Scientist: The target is the Sporulation initiation factor Spo0A C-terminal domain-containing protein from Clostridia.

Target sequence: MPKGILGKRRVLEMNEKLMAEDVLRPYGITLYYKGCEYLRDAIVLHWHRPDLKPGQLLQYVADRKGVKKSGVLSAISTISSVAWKVNGIGGEKPMSIMKFVCRILEEADRNRE

Starting minibinder: SSSRKAQEVLEALKRGESTKTIIKLLKELDEELESSGGGSEENEEELESMIFHIFVMVIAYIFKRRLAANN

The predicted pose of the binder on its target:
């Protein structure tokens, strides 16, 4: 049986998740880390609900995953540490999230394809 | 302050400012965060939620630019 409209939307949502994972993968950020799952799902949520405010976005992800907001934030902080270890992006100290975000954007700008 | 700068980044992302502008603002925010490193006057949870949101929006911004380039 051909897939209906619901199946088509499911496929599109899966593609969006895969795309978010692809941006993170070169930095060693994969689903092995809880922060990757949280960030991936937050990105997809933002695409569908760009009206959410910062606290609302974070709270929604925390609620859906059954964790505290602080747990989500802690897991995200780990992502910058992973990027530092895998790619040598930061010095001896873990790279701040903001340095990591800036680096990703700079690389994306240079690699416009 | 860090919160004001973070809000500035969020607004620039919402407006769809150029990649160069976003990069400049992100670097300014990073400098603000490092300068206030351990004694922030601001609500840390609120600032952290803005930083998380910025991270999300930057990734979404990258995908939006890639999709536009393909169309």
């Amino acid at each position: 049986m051909p897939k209906g409209i619901l199946g088509k939307r499911r496929v599109l949502e899966m593609n969006e998740k895969l795309m978010a994972e692809d941006v993170l993968r070169p930095y060693g950020i994969t689903l092995y880390y809880k922060g990757c799952e949280y960030l991936r799902d937050a990105i997809v949520l933002h695409w569908h609900r760009p009206d959410l405010k910062p606290g609302q976005l974070l709270q929604y992800v925390a609620d859906r995953k059954g964790v505290k907001k602080s747990g989500v934030l802690s897991a995200i902080s780990t992502i910058s540490s992973v990027a530092w270890k895998v790619n040598g992006i930061g010095g001896e100290k873990p790279m701040s999230i903001m340095k990591f975000v800036c680096r990703i954007l700079e690389e994306a700008d240079r690699n416009r394809e | 302050s860090s919160s004001r700068k973070a809000q500035e980044v969020l607004e620039a992302l919402k407006r769809g400012e150029s990649t160069k502008t976003i990069i400049k603002l992100l670097k300014e925010l990073d400098e603000e965060l490092e300068s206030s490193g351990g004694g922030s006057e601001e609500n840390e949870e609120e600032l952290e939620s803005m930083i998380f949101h910025i991270f999300v929006m930057v990734i979404a911004y990258i995908f939006k630019r890639r999709l536009a380039a393909n169309n």

None of these binders has been made or tested, and all structures and binding effects are predictions.

What does V56M do to the starting binder?

Colleague: It is predicted to destabilize the complex severely. The binder's V56 sits against the target's A42, I43, H46 and L57, whereas with methionine no reliable binding mode emerges. The longer side chain probably cannot fit, and the starting design remains the reference.

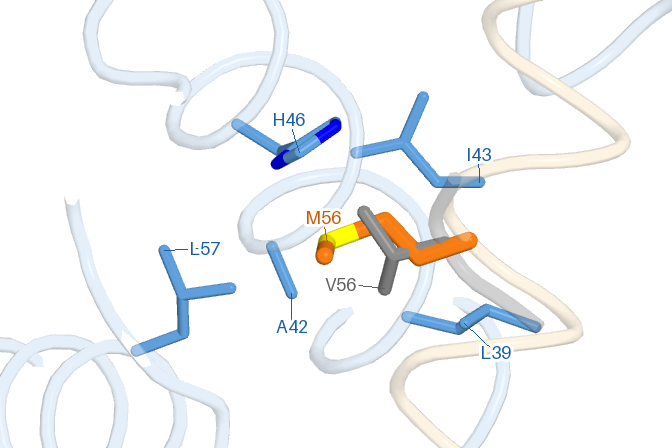
V56M near L39, A42, I43, H46 and L57, with the old side chain gray, the new one orange and target residues blue. Here and below, any dashes link polar atoms that lie close in one sampled model; only those that persist from model to model count as bonds in the text.

Scientist: And V58M, on the same helix?

Colleague: Predicted binding is reduced. Both side chains rest on the target's V101 and L105, but the binder's K27 loses contact with target C102. The extra length may nudge the helices out of place.

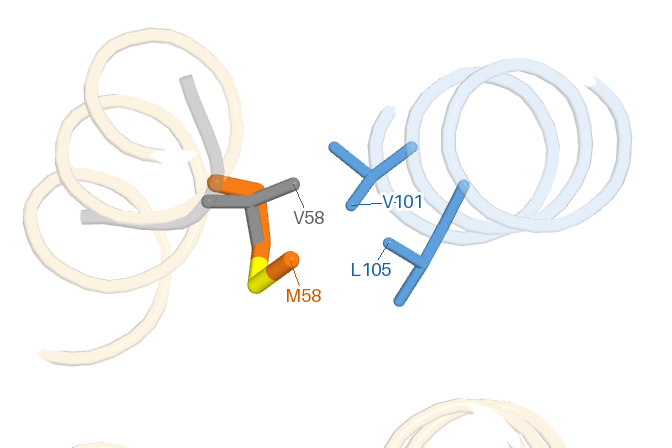
V58M beside the target's V101 and L105.

Scientist: What about E46I/V56P/F63M?

Colleague: This is expected to be a far weaker binder, with no dependable placement on the target. The binder's E46 has no steady partner to lose, while F63 lies against target M19, V23 and W47. Proline at 56 is the likeliest culprit because it disrupts helices, though its effect is not isolated.

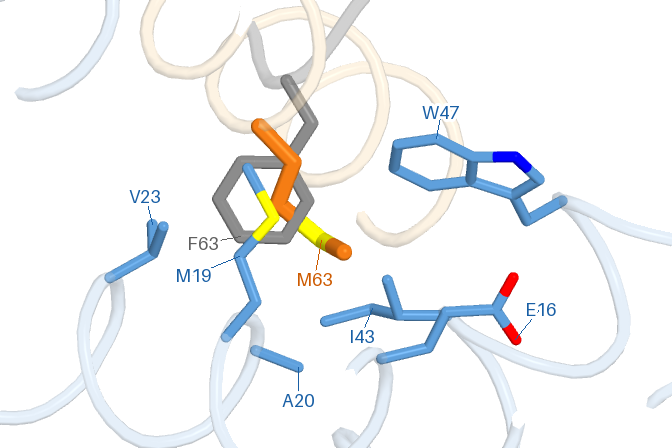
F63M with the target's M19, A20, V23 and W47.

Scientist: How does D30F/E45S/V56A fare?

Colleague: Predicted binding falls sharply, and the pose is again uncertain. The mutations remove the charges that pair D30 with target K99 and E45 with target K69, along with D30's hydrogen bond to target S96. Alanine may also leave a cavity at 56.

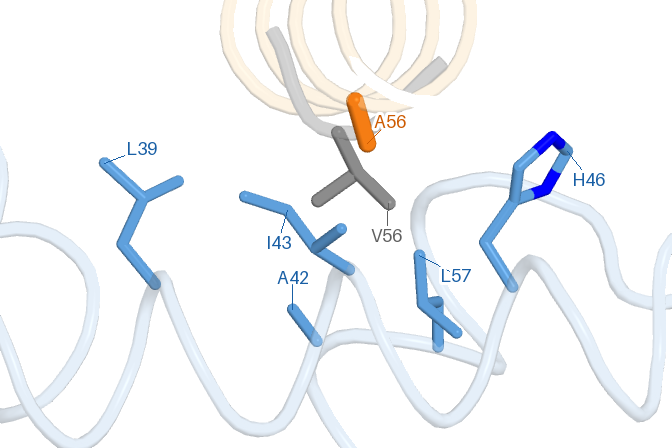
V56A among the target's A42, I43, H46 and L57.

Scientist: What happens with F63I alone?

Colleague: It is predicted to stabilize the complex and becomes the reference. Isoleucine keeps the ring's contacts with target M19, V23 and W47 and also reaches A20. A compact, branched side chain seems to fit this hydrophobic patch more closely.

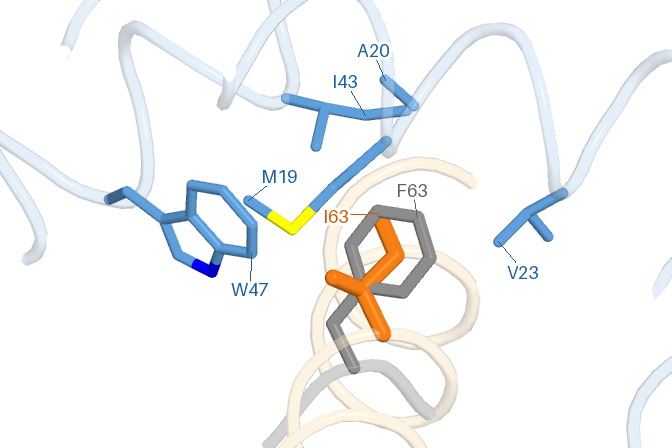
F63I against the target's M19, A20, V23 and W47.

Scientist: And E48W?

Colleague: Predicted binding is essentially unchanged, so the reference keeps E48. Glutamate touches the target's L73, and tryptophan adds I97, but covering more surface brings no evident benefit here.

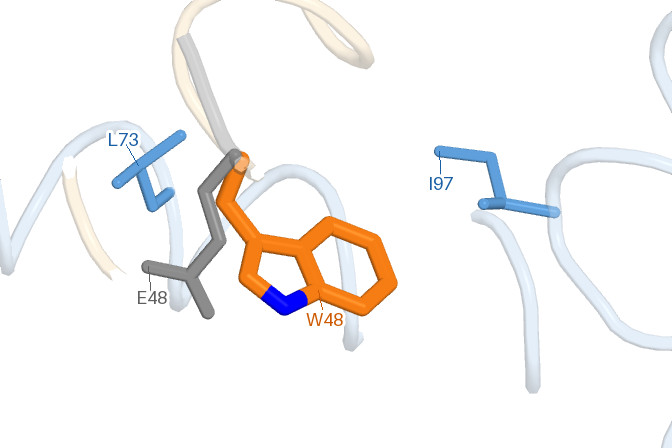
E48W beside the target's L73 and I97.

Scientist: Next is T19A/L29F/E45D.

Colleague: That is expected to be a stronger binder, and all three mutations enter the reference. A19 still touches target D109 but leaves L105, and D45 gives up the salt bridge to target K69. F29 lies on target M98, as leucine does. An aromatic ring against methionine could help, but the contacts do not reveal which mutation is responsible.

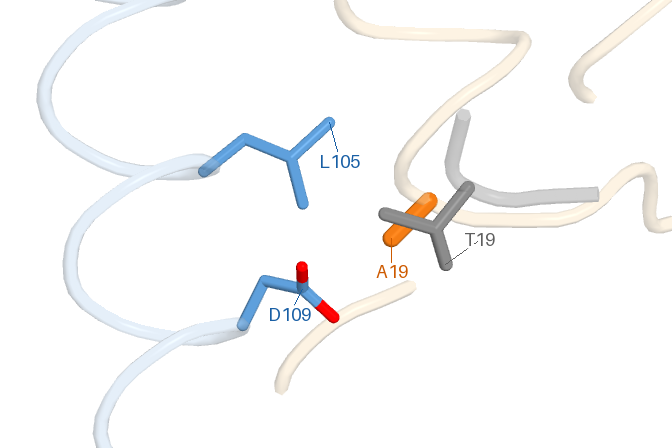
T19A near the target's L105 and D109.

Scientist: What comes of L26Y/E34D/M50L?

Colleague: Predicted binding is reduced. Y26 keeps target V101 and C102, adds M98 and L105, and hydrogen-bonds to the M98 backbone. L50 stays on target P54, but the shorter D34 only grazes target K99. The binder's I54, I59 and Y61 also lose contacts, so local gains may come at the cost of the wider fit.

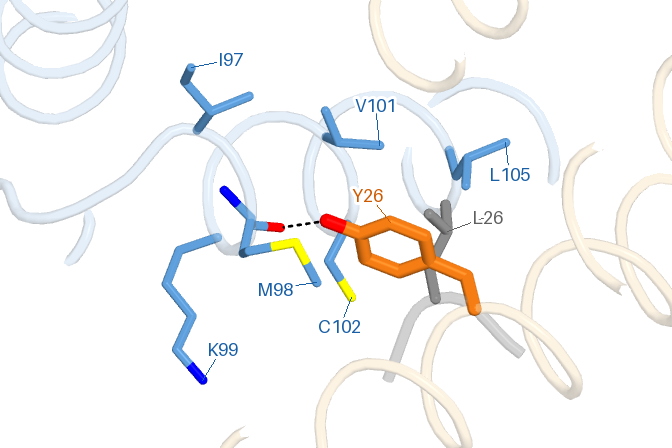
L26Y with the target's M98, V101, C102 and L105.

Scientist: And E34D/S49N/V56L?

Colleague: It is predicted to destabilize the complex greatly. Here D34 keeps the salt bridge to target K99, but N49 hardly reaches target P54. L56 holds target A42 and I43 while losing H46 and L57, and the binder's M50 and F52 shed contacts too. Even leucine may be the wrong shape for 56, although the other mutations could contribute.

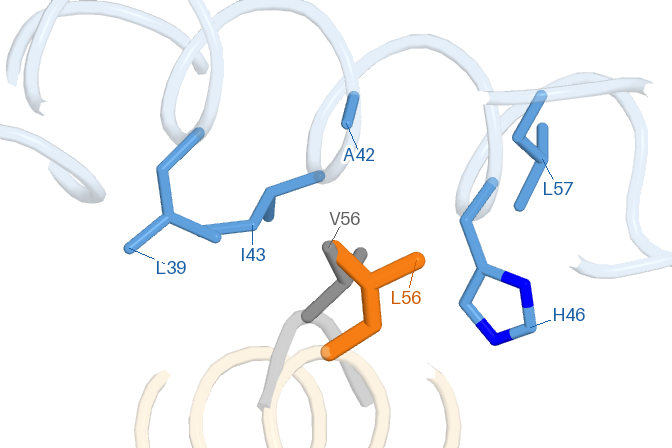
V56L near the target's A42, I43, H46 and L57.

Scientist: How about F29L/E34S/F55Y?

Colleague: This variant is expected to be a weaker binder. L29 still meets target M98, but S34 loses the K99 salt bridge. Y55 stays among target L39, I76, I97, F100 and V101 and adds a hydrogen bond to S80. That bond may not repay the cost of burying a hydroxyl, and the binder's I59 and I62 both slip off target V23.

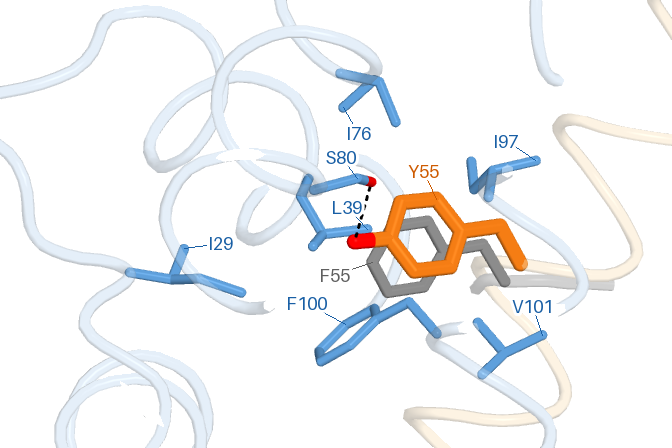
F55Y among the target's L39, I76, S80, I97, F100 and V101.

Scientist: What does I62L do?

Colleague: Predicted binding is reduced. Isoleucine nestles against the target's V23, I104, L105 and A108, which leucine only brushes, and the binder's I59 loses V23 and I104. A new hydrogen bond from R65 to the target's A108 backbone does not compensate. The side chains are isomers, so the position of the branch appears to matter.

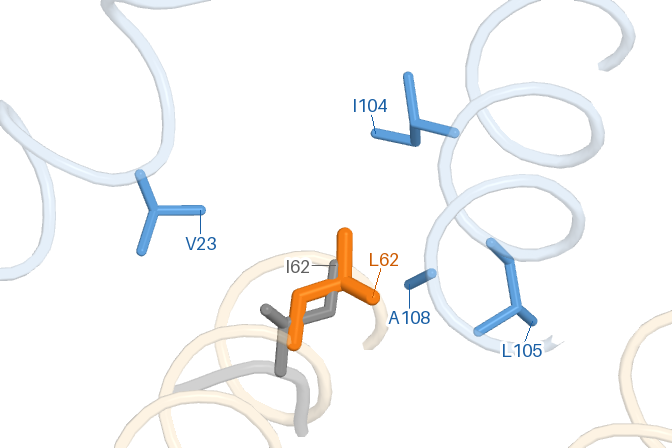
I62L with the target's V23, I104, L105 and A108.

Scientist: And R66L?

Colleague: The mutation is predicted to destabilize the complex. Arginine lies against target V23, probably through its long hydrocarbon stem, while leucine scarcely reaches it. Being more hydrophobic seems little use without that reach.

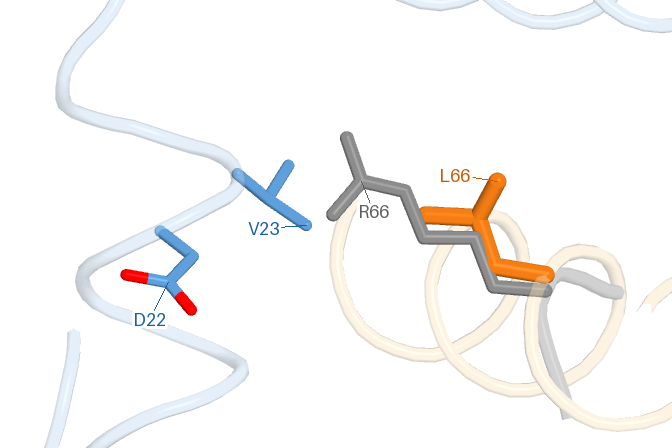
R66L near the target's D22 and V23.

Scientist: What about L10M/E44K/F52L?

Colleague: Predicted binding is improved, and this becomes the reference. M10 settles onto target P54, which leucine only skims, while position 44 has no steady partner either way. L52 keeps target L58 and I76, trading A42, L57 and V72 for L73. The binder's E48 now hydrogen-bonds to target S77, and F55 reaches I79. The smaller residue at 52 may let the helix seat better, but no mutation can be credited alone.

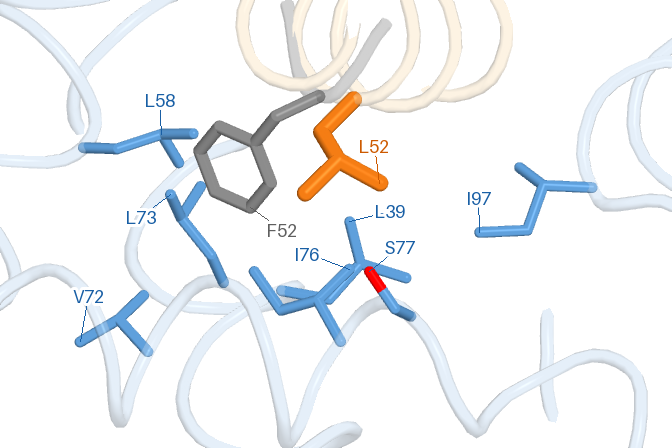
F52L among the target's L58, V72, L73 and I76.

Scientist: And A19S/S49A/I51T?

Colleague: No real change in binding is predicted, so the reference stands. S19 turns a simple contact with target D109 into a hydrogen bond, A49 stays on target P54, and T51 retains target I97 and M98. These positions seem tolerant, unless opposing effects cancel.

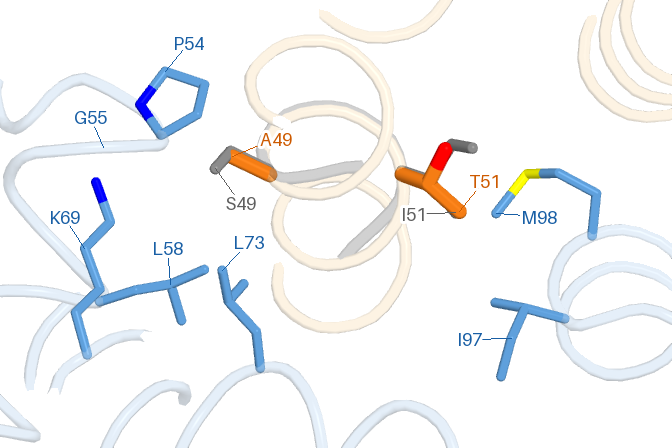
S49A and I51T near the target's P54, I97 and M98.

Scientist: How does K27W/E34W/H53F compare?

Colleague: It is expected to be a weaker binder. The tryptophans abolish the salt bridges from K27 to target E106 and from E34 to target K99. W27 leans on K99 instead, and W34 makes only glancing contact. F53 keeps histidine's partners, target P54 and L57, so the lost charge pairs are a plausible cause.

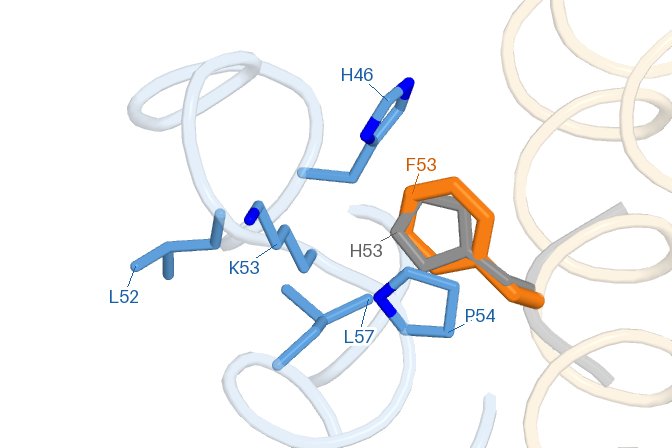
H53F beside the target's P54 and L57.

Scientist: What of A60G/R65Q/A69V?

Colleague: Predicted binding is about the same, and the mutations are not kept. G60 loosens the contact with target W47, as V69 does with target R112. Q65 loses a salt bridge to target D109 but also removes a positive charge near R112, so those effects may offset each other.

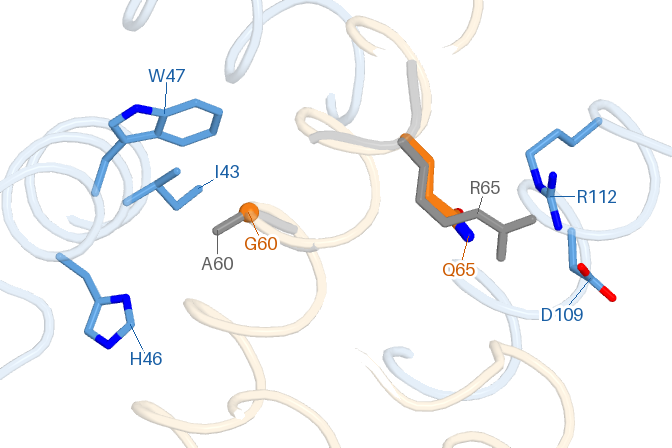
R65Q and A60G with the target's I43, W47, D109 and R112.

Scientist: And K20R/V56W/R66Y?

Colleague: A large drop in binding is predicted. R20 loses lysine's salt bridge to target D109, although Y66, replacing an arginine that now has little contact, hydrogen-bonds to D109 and meets A108 and R112. W56 keeps target L57 but leaves A42, I43 and H46 for L39, P54 and L58. The binder's S49 and M50 come off P54, suggesting that the bulky ring displaces the helix.

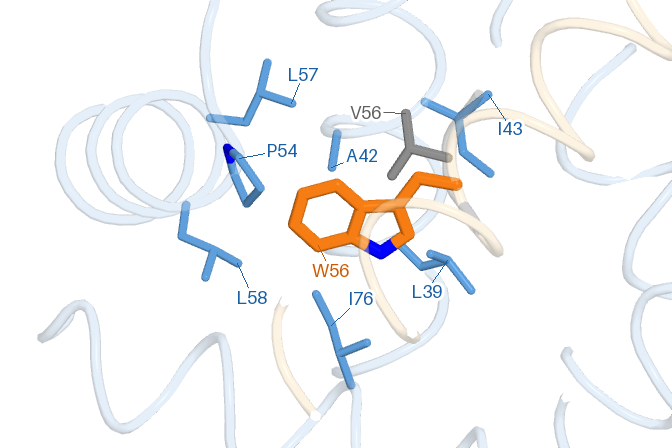
V56W among the target's L39, A42, I43, P54, L57 and L58.

Scientist: What does S3I do?

Colleague: Predicted binding is effectively unchanged, and the reference keeps serine. Neither side chain at this spot in the first helix makes lasting contact with the target.

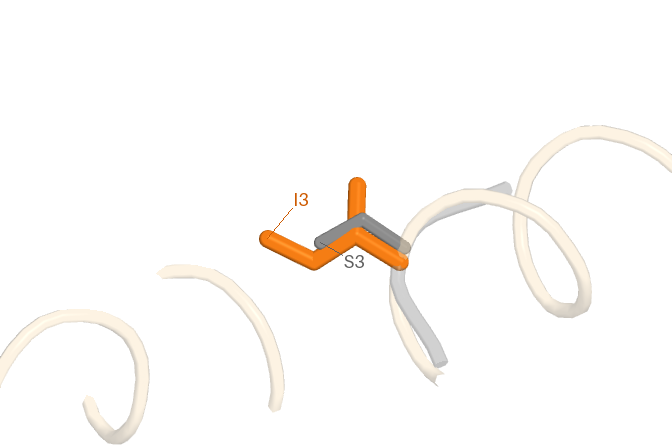
S3I, with no target residue close enough to draw.

Scientist: And I59D/R65K/A69D?

Colleague: That is expected to be a much weaker binder, with no trustworthy pose. K65 keeps its charge, and D69 replaces an alanine touching target R112. I59 sits among target V23, I43 and I104, so burying aspartate's charge there is the most likely problem, though it is not isolated.

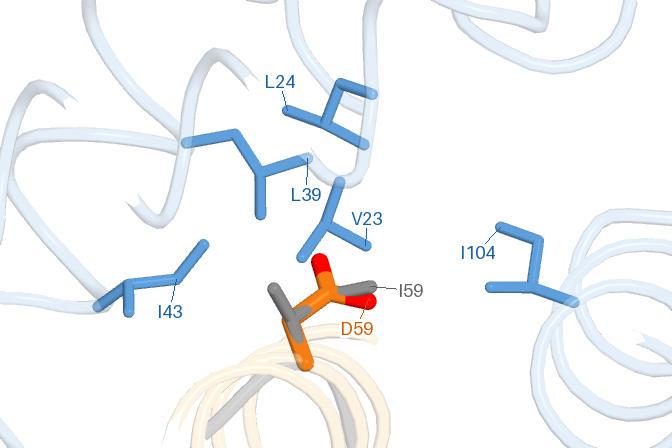
I59D, laid onto the earlier design's pose, near the target's V23, I43 and I104.

Scientist: Which design is best overall?

Colleague: The one carrying L10M/T19A/L29F/E44K/E45D/F52L/F63I. It is expected to be a far stronger binder than the starting design, and its interface is predicted with confidence.

Its sequence: SSSRKAQEVMEALKRGESAKTIIKLLKEFDEELESSGGGSEENKDELESMILHIFVMVIAYIIKRRLAANN

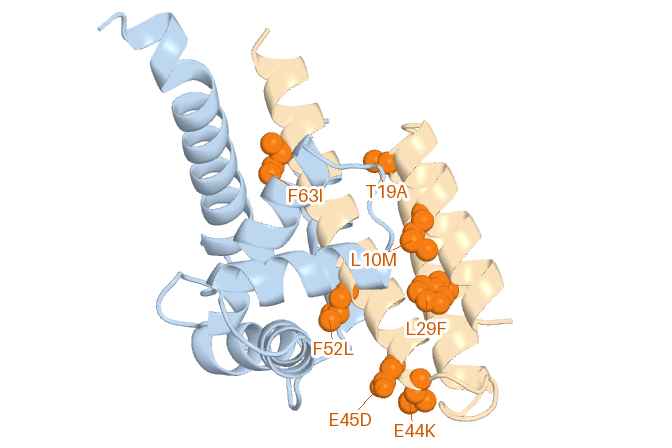
The final complex, with the target pale blue, the binder pale orange and side chains that differ from the start as orange spheres.

Scientist: So what does this target want from a binder?

Colleague: The predictions favor a closely fitted hydrophobic face on the binder's third helix. F55 fills the pocket around target L39, I97 and F100, and V56 sits by A42, I43 and H46. Compact, branched side chains suit 58, 59, 62 and 63, facing target V23, W47, V101, I104 and L105. Leucine at 52, methionine at 10 and phenylalanine at 29 belong to favored combinations, though their separate worth is unknown.

Around that core, the best design pairs K20 with target D109, K27 with E106, and D30 and E34 with K99. Positions 3 and 48 look more forgiving.

Above all, the predictions argue against replacing V56, since every variant that does so fares far worse. They also discourage methionine at 58, leucine at 62 or 66, and probably buried charge at 59. An extra contact or hydrogen bond is unlikely to help if the surrounding fit loosens.